# Shaping a minibinder against the chromophore lyase CpcS/CpeS

The binder covers a surface made mostly of β-strands on the chromophore lyase CpcS/CpeS from Melobesioideae. The surface mixes hydrophobic side chains, many of them isoleucines, with polar ones.

Target sequence: MDSKFFINKIEGNWIIQSTNYSLIKNTISTSINHVFWKKIKNTNNEIILKNRILKFPITDRNVYIIESSNQKRNETFYKVFLCNEKMNKGSILKINYSGCIVSQAFFNYKNNQYCHINYQYDNFNIAEKVYFINPNLKIIKSIITKNDMCIGISFSSEIKIN

Starting binder, 84 residues: MLTEQELKARIAHILLAIIVGDEEFSKIIESEVSYLKKNYPDNKTVQKVIEVAESKDKEAIAELLEEISGSPELKEVLKEYIEF

Here is the predicted structure of the unmutated complex.
């Protein structure tokens, strides 16, 4: 079970590269980021965010929190994973440093090969497939849709560094 | 300008996009290859990477990935996610 839970596979210091193709604009953009992921110990359904406490409803869900910091942009956010008992599906809340939920996603870990993540925003949706190639390498393929039409695609790689 | 570590990661990114990417990612691959050609025209390692990438030979690409990453098992692991 723990080897299948992708949270244990995302901790650490990563170089994240993304290449995005906008089908509407017919443009390509790229980014490179250094991101540190740290699992935060939580008890009693509370998270302490630099002197702030977030409370979650008491549930039978497994709750995991990861702090992410973008080393180039000095940005911090949190991802809170609300997992089912088997830890193979659930939801992900992205929470900014101020404690506000900025996005919600649903994940489904398929066949030990990839995790399917679906992000829902106001006007558009992002469907991701995350491939855990080995402990130091992840690949992410993303499709962005608006009104059920593909408006963009993305290919990302994450390479672990020390 | 990319550091040595970032350049190696960018090369791996391009090779992975070719191996794991579907036809819909062809524009992304073209853009990444063009970036290397424009910004590193005299780099022998990059010249080799571009040659292998343009061959579209997944076996050769996977072997180059193993060489660059120092990860000799990577080709076999990738077979679990893609077909060669």

Binder helix 1 lies across target I15, Q17, L137, I139, F155 and S157. Helix 2 covers target T19, Y21, I28 and I153, while helix 5 reaches target Y131 and I133. All structures and changes in binding described here are computed, and none is measured. Each mutant is built on the running best, and its changes are carried forward only if it takes over that role.

## Mutant 1

The binder bearing R10->L + I28->M + L78->I is predicted to stick to the target far worse than the starting design. Originally, binder R10 meets target Q17, binder I28 nestles among target T19, Y21, I153 and S154, and binder L78 rests on target I133. The mutant cannot be placed reliably, so its contacts are unknown. Methionine and isoleucine preserve hydrophobicity but alter shape, which may matter here.

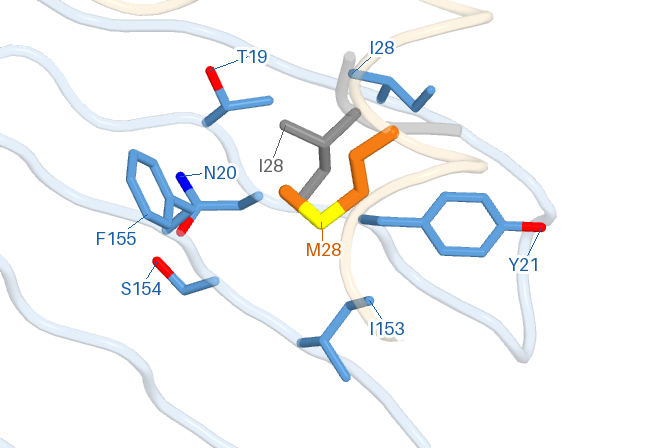
I28->M near target T19, Y21 and I153, with the old side chain gray, the new one orange and target residues blue. The close-ups each come from a single predicted structure, whose polar contacts are dashed; the text counts only contacts that most of the models share.

## Mutant 2

Here E6->K + A17->S + E32->S is examined. Predicted binding is greatly diminished. Binder E6 normally hydrogen-bonds to target H34 and forms a salt bridge with target K72, which lysine could repel. Binder A17 touches target F155, and binder E32 hydrogen-bonds to target T19, perhaps beyond serine's reach. No dependable complex emerges to test these ideas.

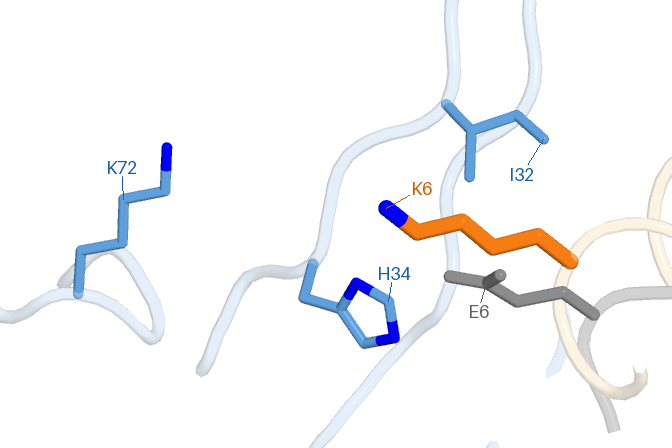
E6->K beside target I32, H34 and K72.

## Mutant 3

After R10->D + I28->N + E80->F, the predicted affinity is far lower. Aspartate reverses the charge beside target Q17, and asparagine puts a polar amide where isoleucine meets target Y21 and I153. Binder E80 only grazes target Q113. Lost hydrophobic contact is a plausible cause, though the mutant's position is uncertain.

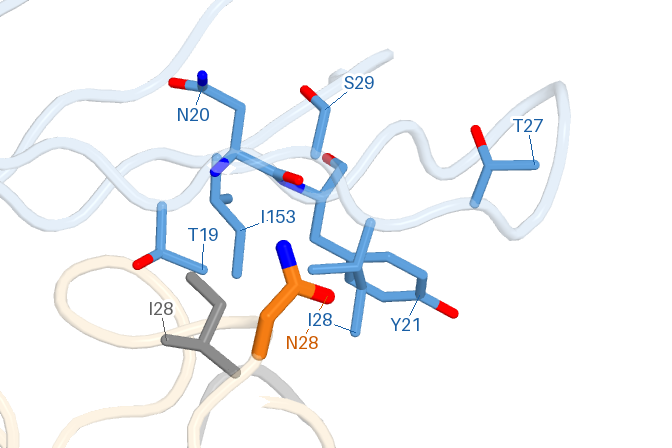
I28->N, overlaid on the earlier pose, near target T19, Y21 and I153.

## Mutant 4

Note that L16->V + V20->Q + Y81->I greatly weakens predicted affinity. In the running best, binder L16 covers target L137, I139 and F155, with binder V20 also against I139. Binder Y81 lies along target Q113, Y131 and I133 and hydrogen-bonds to the F132 backbone. The new contacts are unresolved, but the replacements probably cover these patches poorly, and isoleucine lacks a hydroxyl.

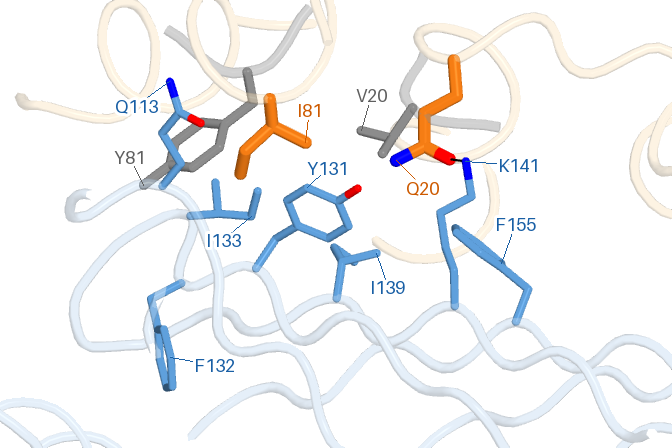
Y81->I and V20->Q with target Y131, I133, I139 and K141.

## Mutant 5

After F25->N + K27->S + Y81->F, the binder is expected to bind far more loosely. Helix 2 gives up a ring lying against target K141, I153, S154 and F155, as well as a long side chain against target Y21. Binder position 81 loses only its hydroxyl. With no trustworthy model of the complex, these losses cannot be weighed separately.

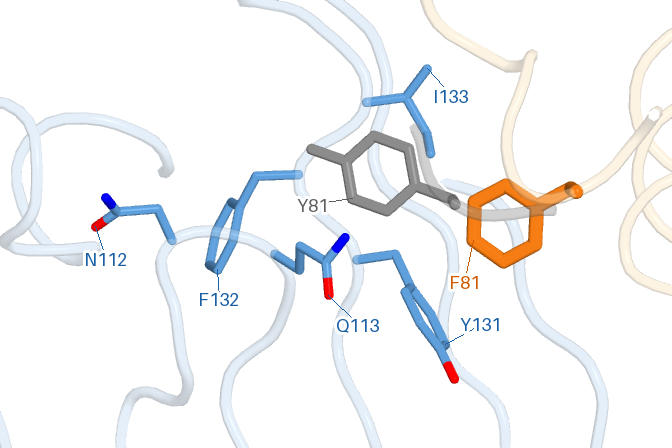
Y81->F, overlaid on the earlier pose, near target Y131, F132 and I133.

## Mutant 6

In the H13->L + E80->N + Y81->L variant, the binder's modelled hold is far weaker. Binder H13, on helix 1, sits among target Q17, F155 and S156 and hydrogen-bonds to target T19 and S157. Leucine's side chain can replace neither those bonds nor the one from binder Y81 to target F132. That may be the cost, although no clear binding arrangement results.

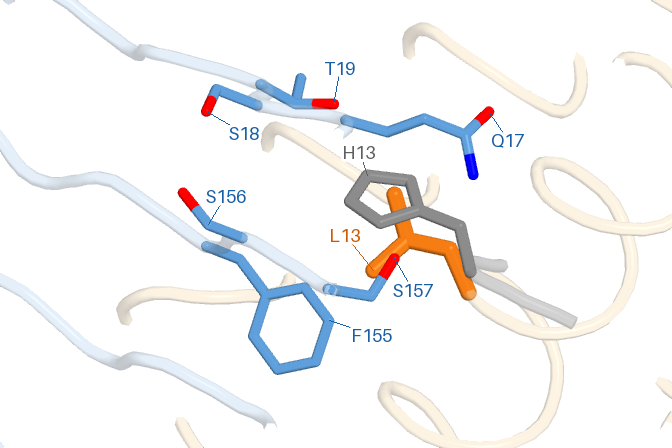
H13->L, overlaid on the earlier pose, near target Q17, T19 and S157.

## Mutant 7

The binder bearing Q5->E + F25->Y + S31->Y is predicted to stick better than the running best. On helix 2, Y25 keeps a ring against target K141 and F155 and adds a hydrogen bond to the target S154 backbone. Binder Y31 reaches target T30 as well as target I28, and binder K27 gains a hydrogen bond to target Y21. Binder E5 makes lighter contact with target I15 and I161 than glutamine does.

The tyrosines, offering both a broad surface and a hydroxyl, plausibly help, but neither is tested alone. This mutant becomes the running best.

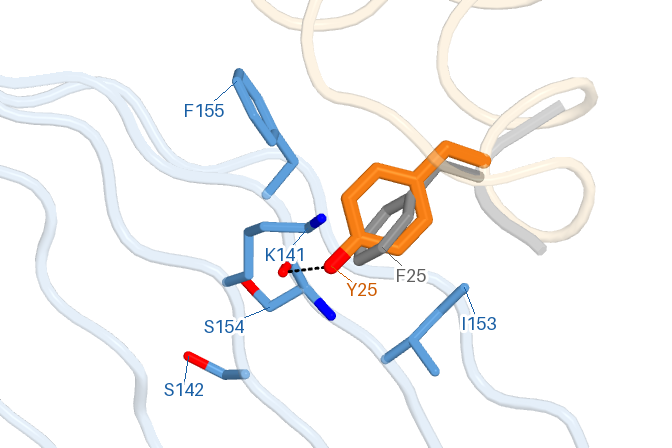
F25->Y beside target K141, S154 and F155.

## Mutant 8

Here H13->S + I28->M + Y31->H is examined. Computed binding drops steeply, leaving no reliable placement. Serine is polar but may be too short to fill histidine's site between target Q17, F155 and S157. Meanwhile, methionine alters the shape facing target Y21 and I153, and histidine offers target I28 and T30 a smaller ring.

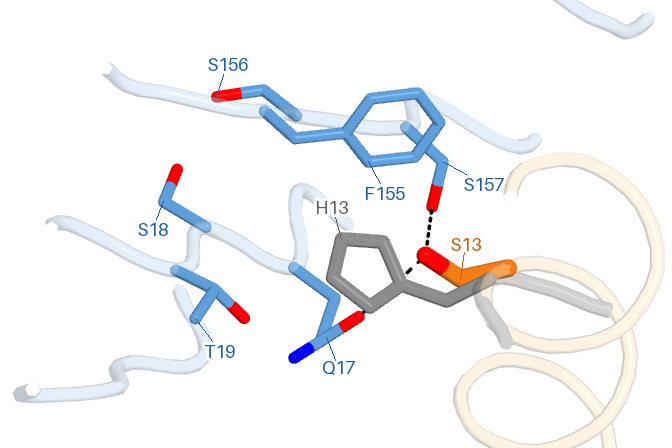
H13->S near target Q17, F155 and S157.

## Mutant 9

After A12->G + K27->R + L74->G, the predicted affinity is lower. Binder R27 retains the hydrogen bond to target Y21 and adds another to target N26, while binder position 12 still just brushes target I159. However, binder G74 and L16 both lose target L137, and binder V20 loses target I139 and K141. New hydrogen bonds, including some from binder E32 and S69, apparently fail to offset the lost hydrophobic contact.

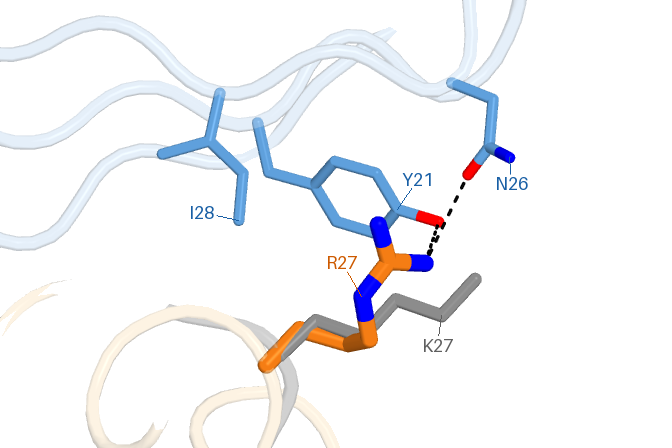
K27->R beside target Y21, N26 and I28.

## Mutant 10

Note that L16->K + V20->E + Y31->H sharply weakens predicted affinity. Charged side chains replace the binder residues covering target L137, I139 and F155, and the ring against target I28 shrinks. The bound geometry is undetermined, but burying charges on a hydrophobic patch is probably costly because they must shed water.

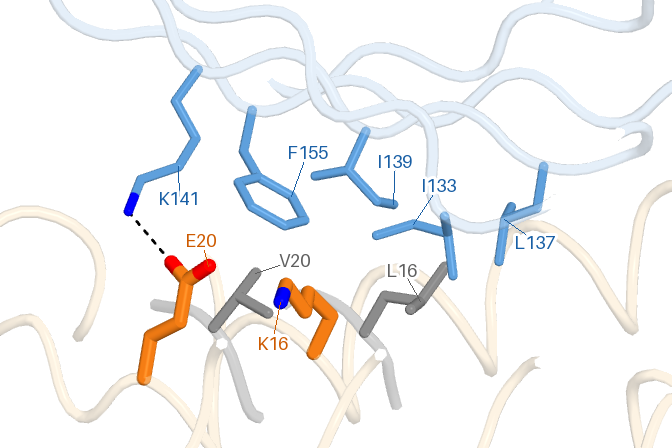
L16->K and V20->E near target L137, I139, K141 and F155.

## Mutant 11

After L2->R + E6->M + E32->Q, the binder is expected to bind more loosely. Binder position 2 loses its faint contact with target I32. Binder M6 leans on that isoleucine in place of the hydrogen bond to target H34, and binder Q32 still bonds to target T19 but no longer to T30. Contacts from binder A9 to target I15 and binder V20 to target F155 also vanish. Together these losses seem to outweigh renewed contacts at binder Y81.

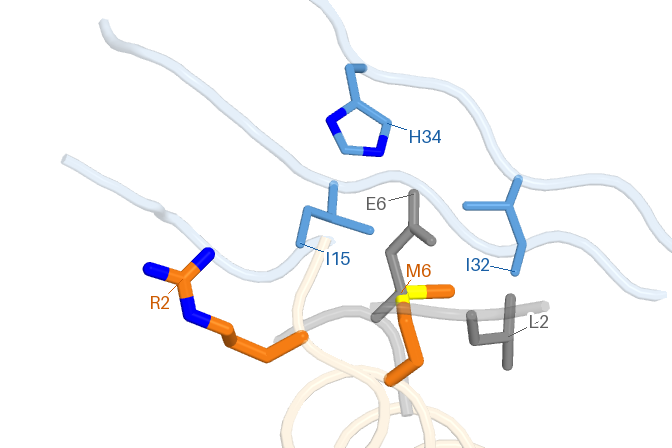
E6->M and L2->R with target I15, I32 and H34.

## Mutant 12

In the D22->S + I28->R + S71->A variant, the predicted hold is much weaker, and the binder finds no definite position. Its loop residues D22 and S71 only skim target K141 and N134 in the running best. Binder I28 is more engaged, and a long, charged arginine may fit poorly against target T19, Y21 and I153.

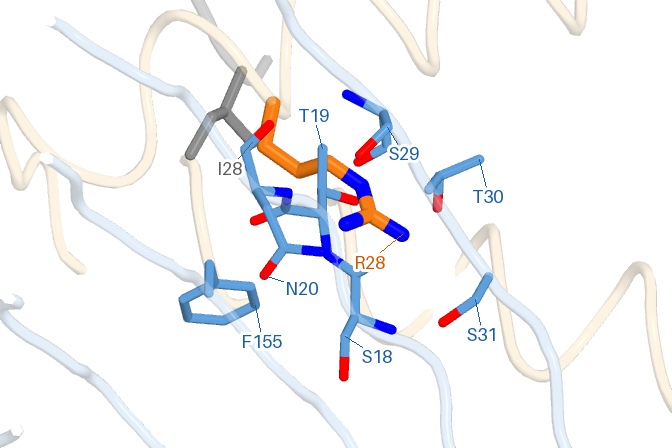
I28->R, overlaid on the earlier pose, near target T19, T30 and F155.

## Mutant 13

The binder bearing R10->L + A17->V + V20->A is predicted to stick far worse than the running best. Binder A17 and V20 both meet target F155, so enlarging the first may crowd that ring while shrinking the second may leave a gap. Binder R10 bonds to target Q17 through its backbone, which leucine also has. The modelled complex is too uncertain to settle the cause.

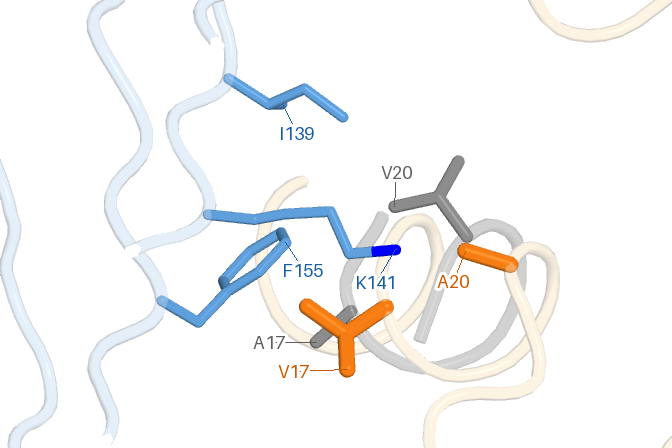
V20->A and A17->V, overlaid on the earlier pose, near target I139, K141 and F155.

## Mutant 14

Here R10->H + L16->H + E32->N is examined. Predicted binding is severely diminished, with no credible bound structure. Beyond replacing the arginine near target Q17, the changes bring a polar ring to the hydrophobic site at target L137, I139 and F155. They also shorten the side chain that hydrogen-bonds to target T19 and T30. Any of these could contribute.

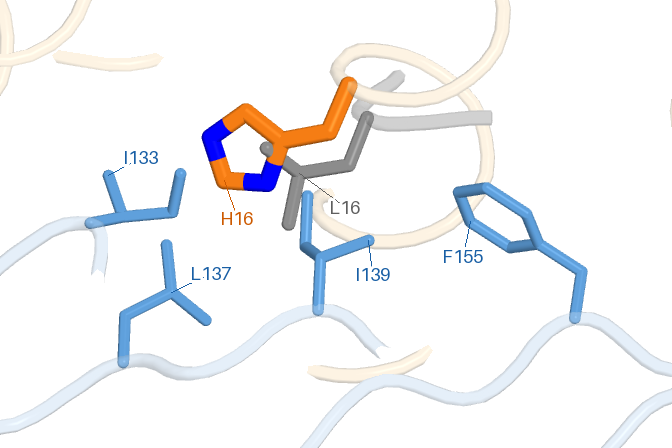
L16->H near target L137, I139 and F155.

## Mutant 15

After H13->N + L64->V + S71->M, the predicted affinity is higher. Binder N13 stays against target Q17, F155 and S157 and keeps the S157 hydrogen bond, exchanging the bond to target T19 for one to the Q17 backbone. In a binder loop, M71 settles against target N136 and L137, whereas serine scarcely reaches target N134. Position 64, on binder helix 4, has no lasting target contact before or after.

A well-placed amide and added hydrophobic cover could both help, though their effects are not separated. This mutant becomes the running best.

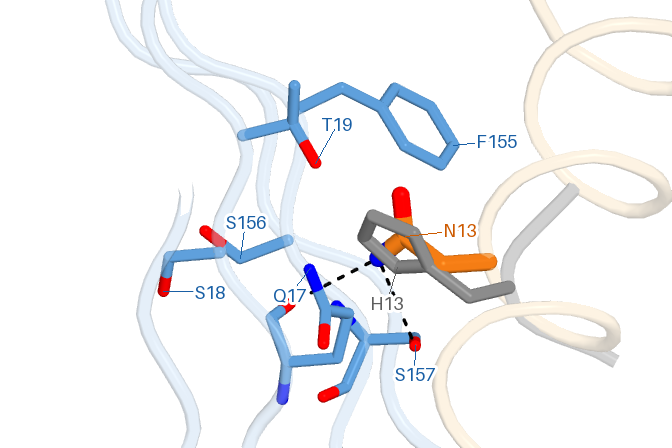
H13->N beside target Q17, F155 and S157.

## Mutant 16

Note that R10->F + A17->T + Y81->M greatly reduces computed affinity. In the running best, binder R10 lies along target Q17 and T30, polar neighbors that may suit phenylalanine poorly. Threonine adds bulk beside target F155, and methionine removes the ring against target Y131 and I133. The new contacts cannot be established.

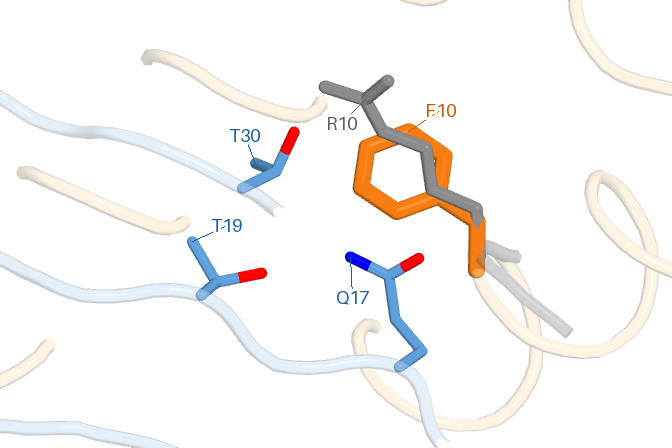
R10->F, overlaid on the earlier pose, near target Q17, T19 and T30.

## Mutant 17

After L16->I + G21->Q + L74->Y, the binder is expected to bind much more loosely. It shifts on the target, and binder I16 keeps target I139 but loses L137 and F155. Binder Y74 leaves target L137 to touch I159 and hydrogen-bond to Q17, while binder loop position 21 still makes no steady contact. Binder A9 moves from target I15 to Q17 and I32. The two leucines may help hold the binder in register over target L137.

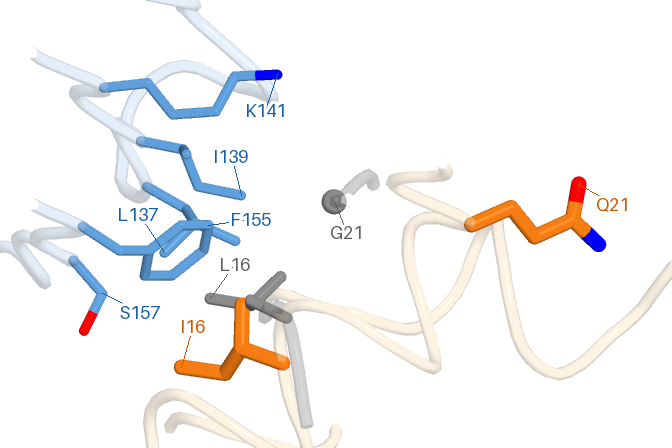
L16->I and G21->Q with target L137, I139 and F155.

## Mutant 18

In the R10->K + K27->P + E32->W variant, the modelled hold is far weaker, and no convincing complex forms. Lysine preserves the charge near target Q17. Proline, however, cannot make binder K27's hydrogen bond to target Y21 and may distort helix 2, while tryptophan may be too bulky where glutamate bonds to target T19.

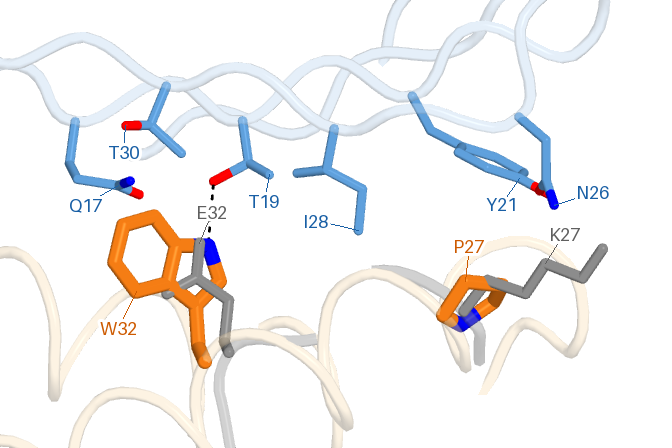
E32->W and K27->P near target T19, Y21 and T30.

## What the target wants from a binder

The best design is mutant 15, which carries Q5->E + H13->N + F25->Y + S31->Y + L64->V + S71->M. It is predicted to bind far better than the start, with a confidently modelled interface.

Final sequence: MLTEEELKARIANILLAIIVGDEEYSKIIEYEVSYLKKNYPDNKTVQKVIEVAESKDKEAIAEVLEEISGMPELKEVLKEYIEF

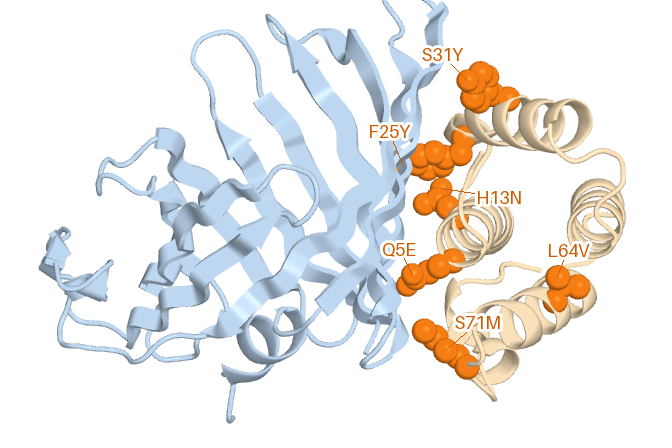
The final complex, with the target pale blue, the binder pale orange and side chains that differ from the start as orange spheres.

Because changes always come in groups, preferences at single positions are inferences. The predictions favor hydrophobic cover over target L137, I139 and F155, supplied by binder L16, V20, M71, L74 and a small A17. On helix 2 they favor isoleucine at 28, against target Y21 and I153, flanked by tyrosines at 25 and 31. On helix 5, binder V77, L78 and the aromatic Y81 cover target I133.

At polar sites, the predictions favor partners with suitable reach: binder N13 for target Q17 and S157, binder E32 for target T19, binder K27 for target Y21, binder R10 along target Q17 and T30, and binder E6 opposite target K72.

They disfavor designs with polar or charged side chains at binder positions 16, 20 and 28, extra bulk at 17, replacement of L74 or Y81, or proline within helix 2. Even conservative hydrophobic swaps appear in mutants with large predicted losses, and extra hydrogen bonds seem a poor trade for uncovering the hydrophobic patch.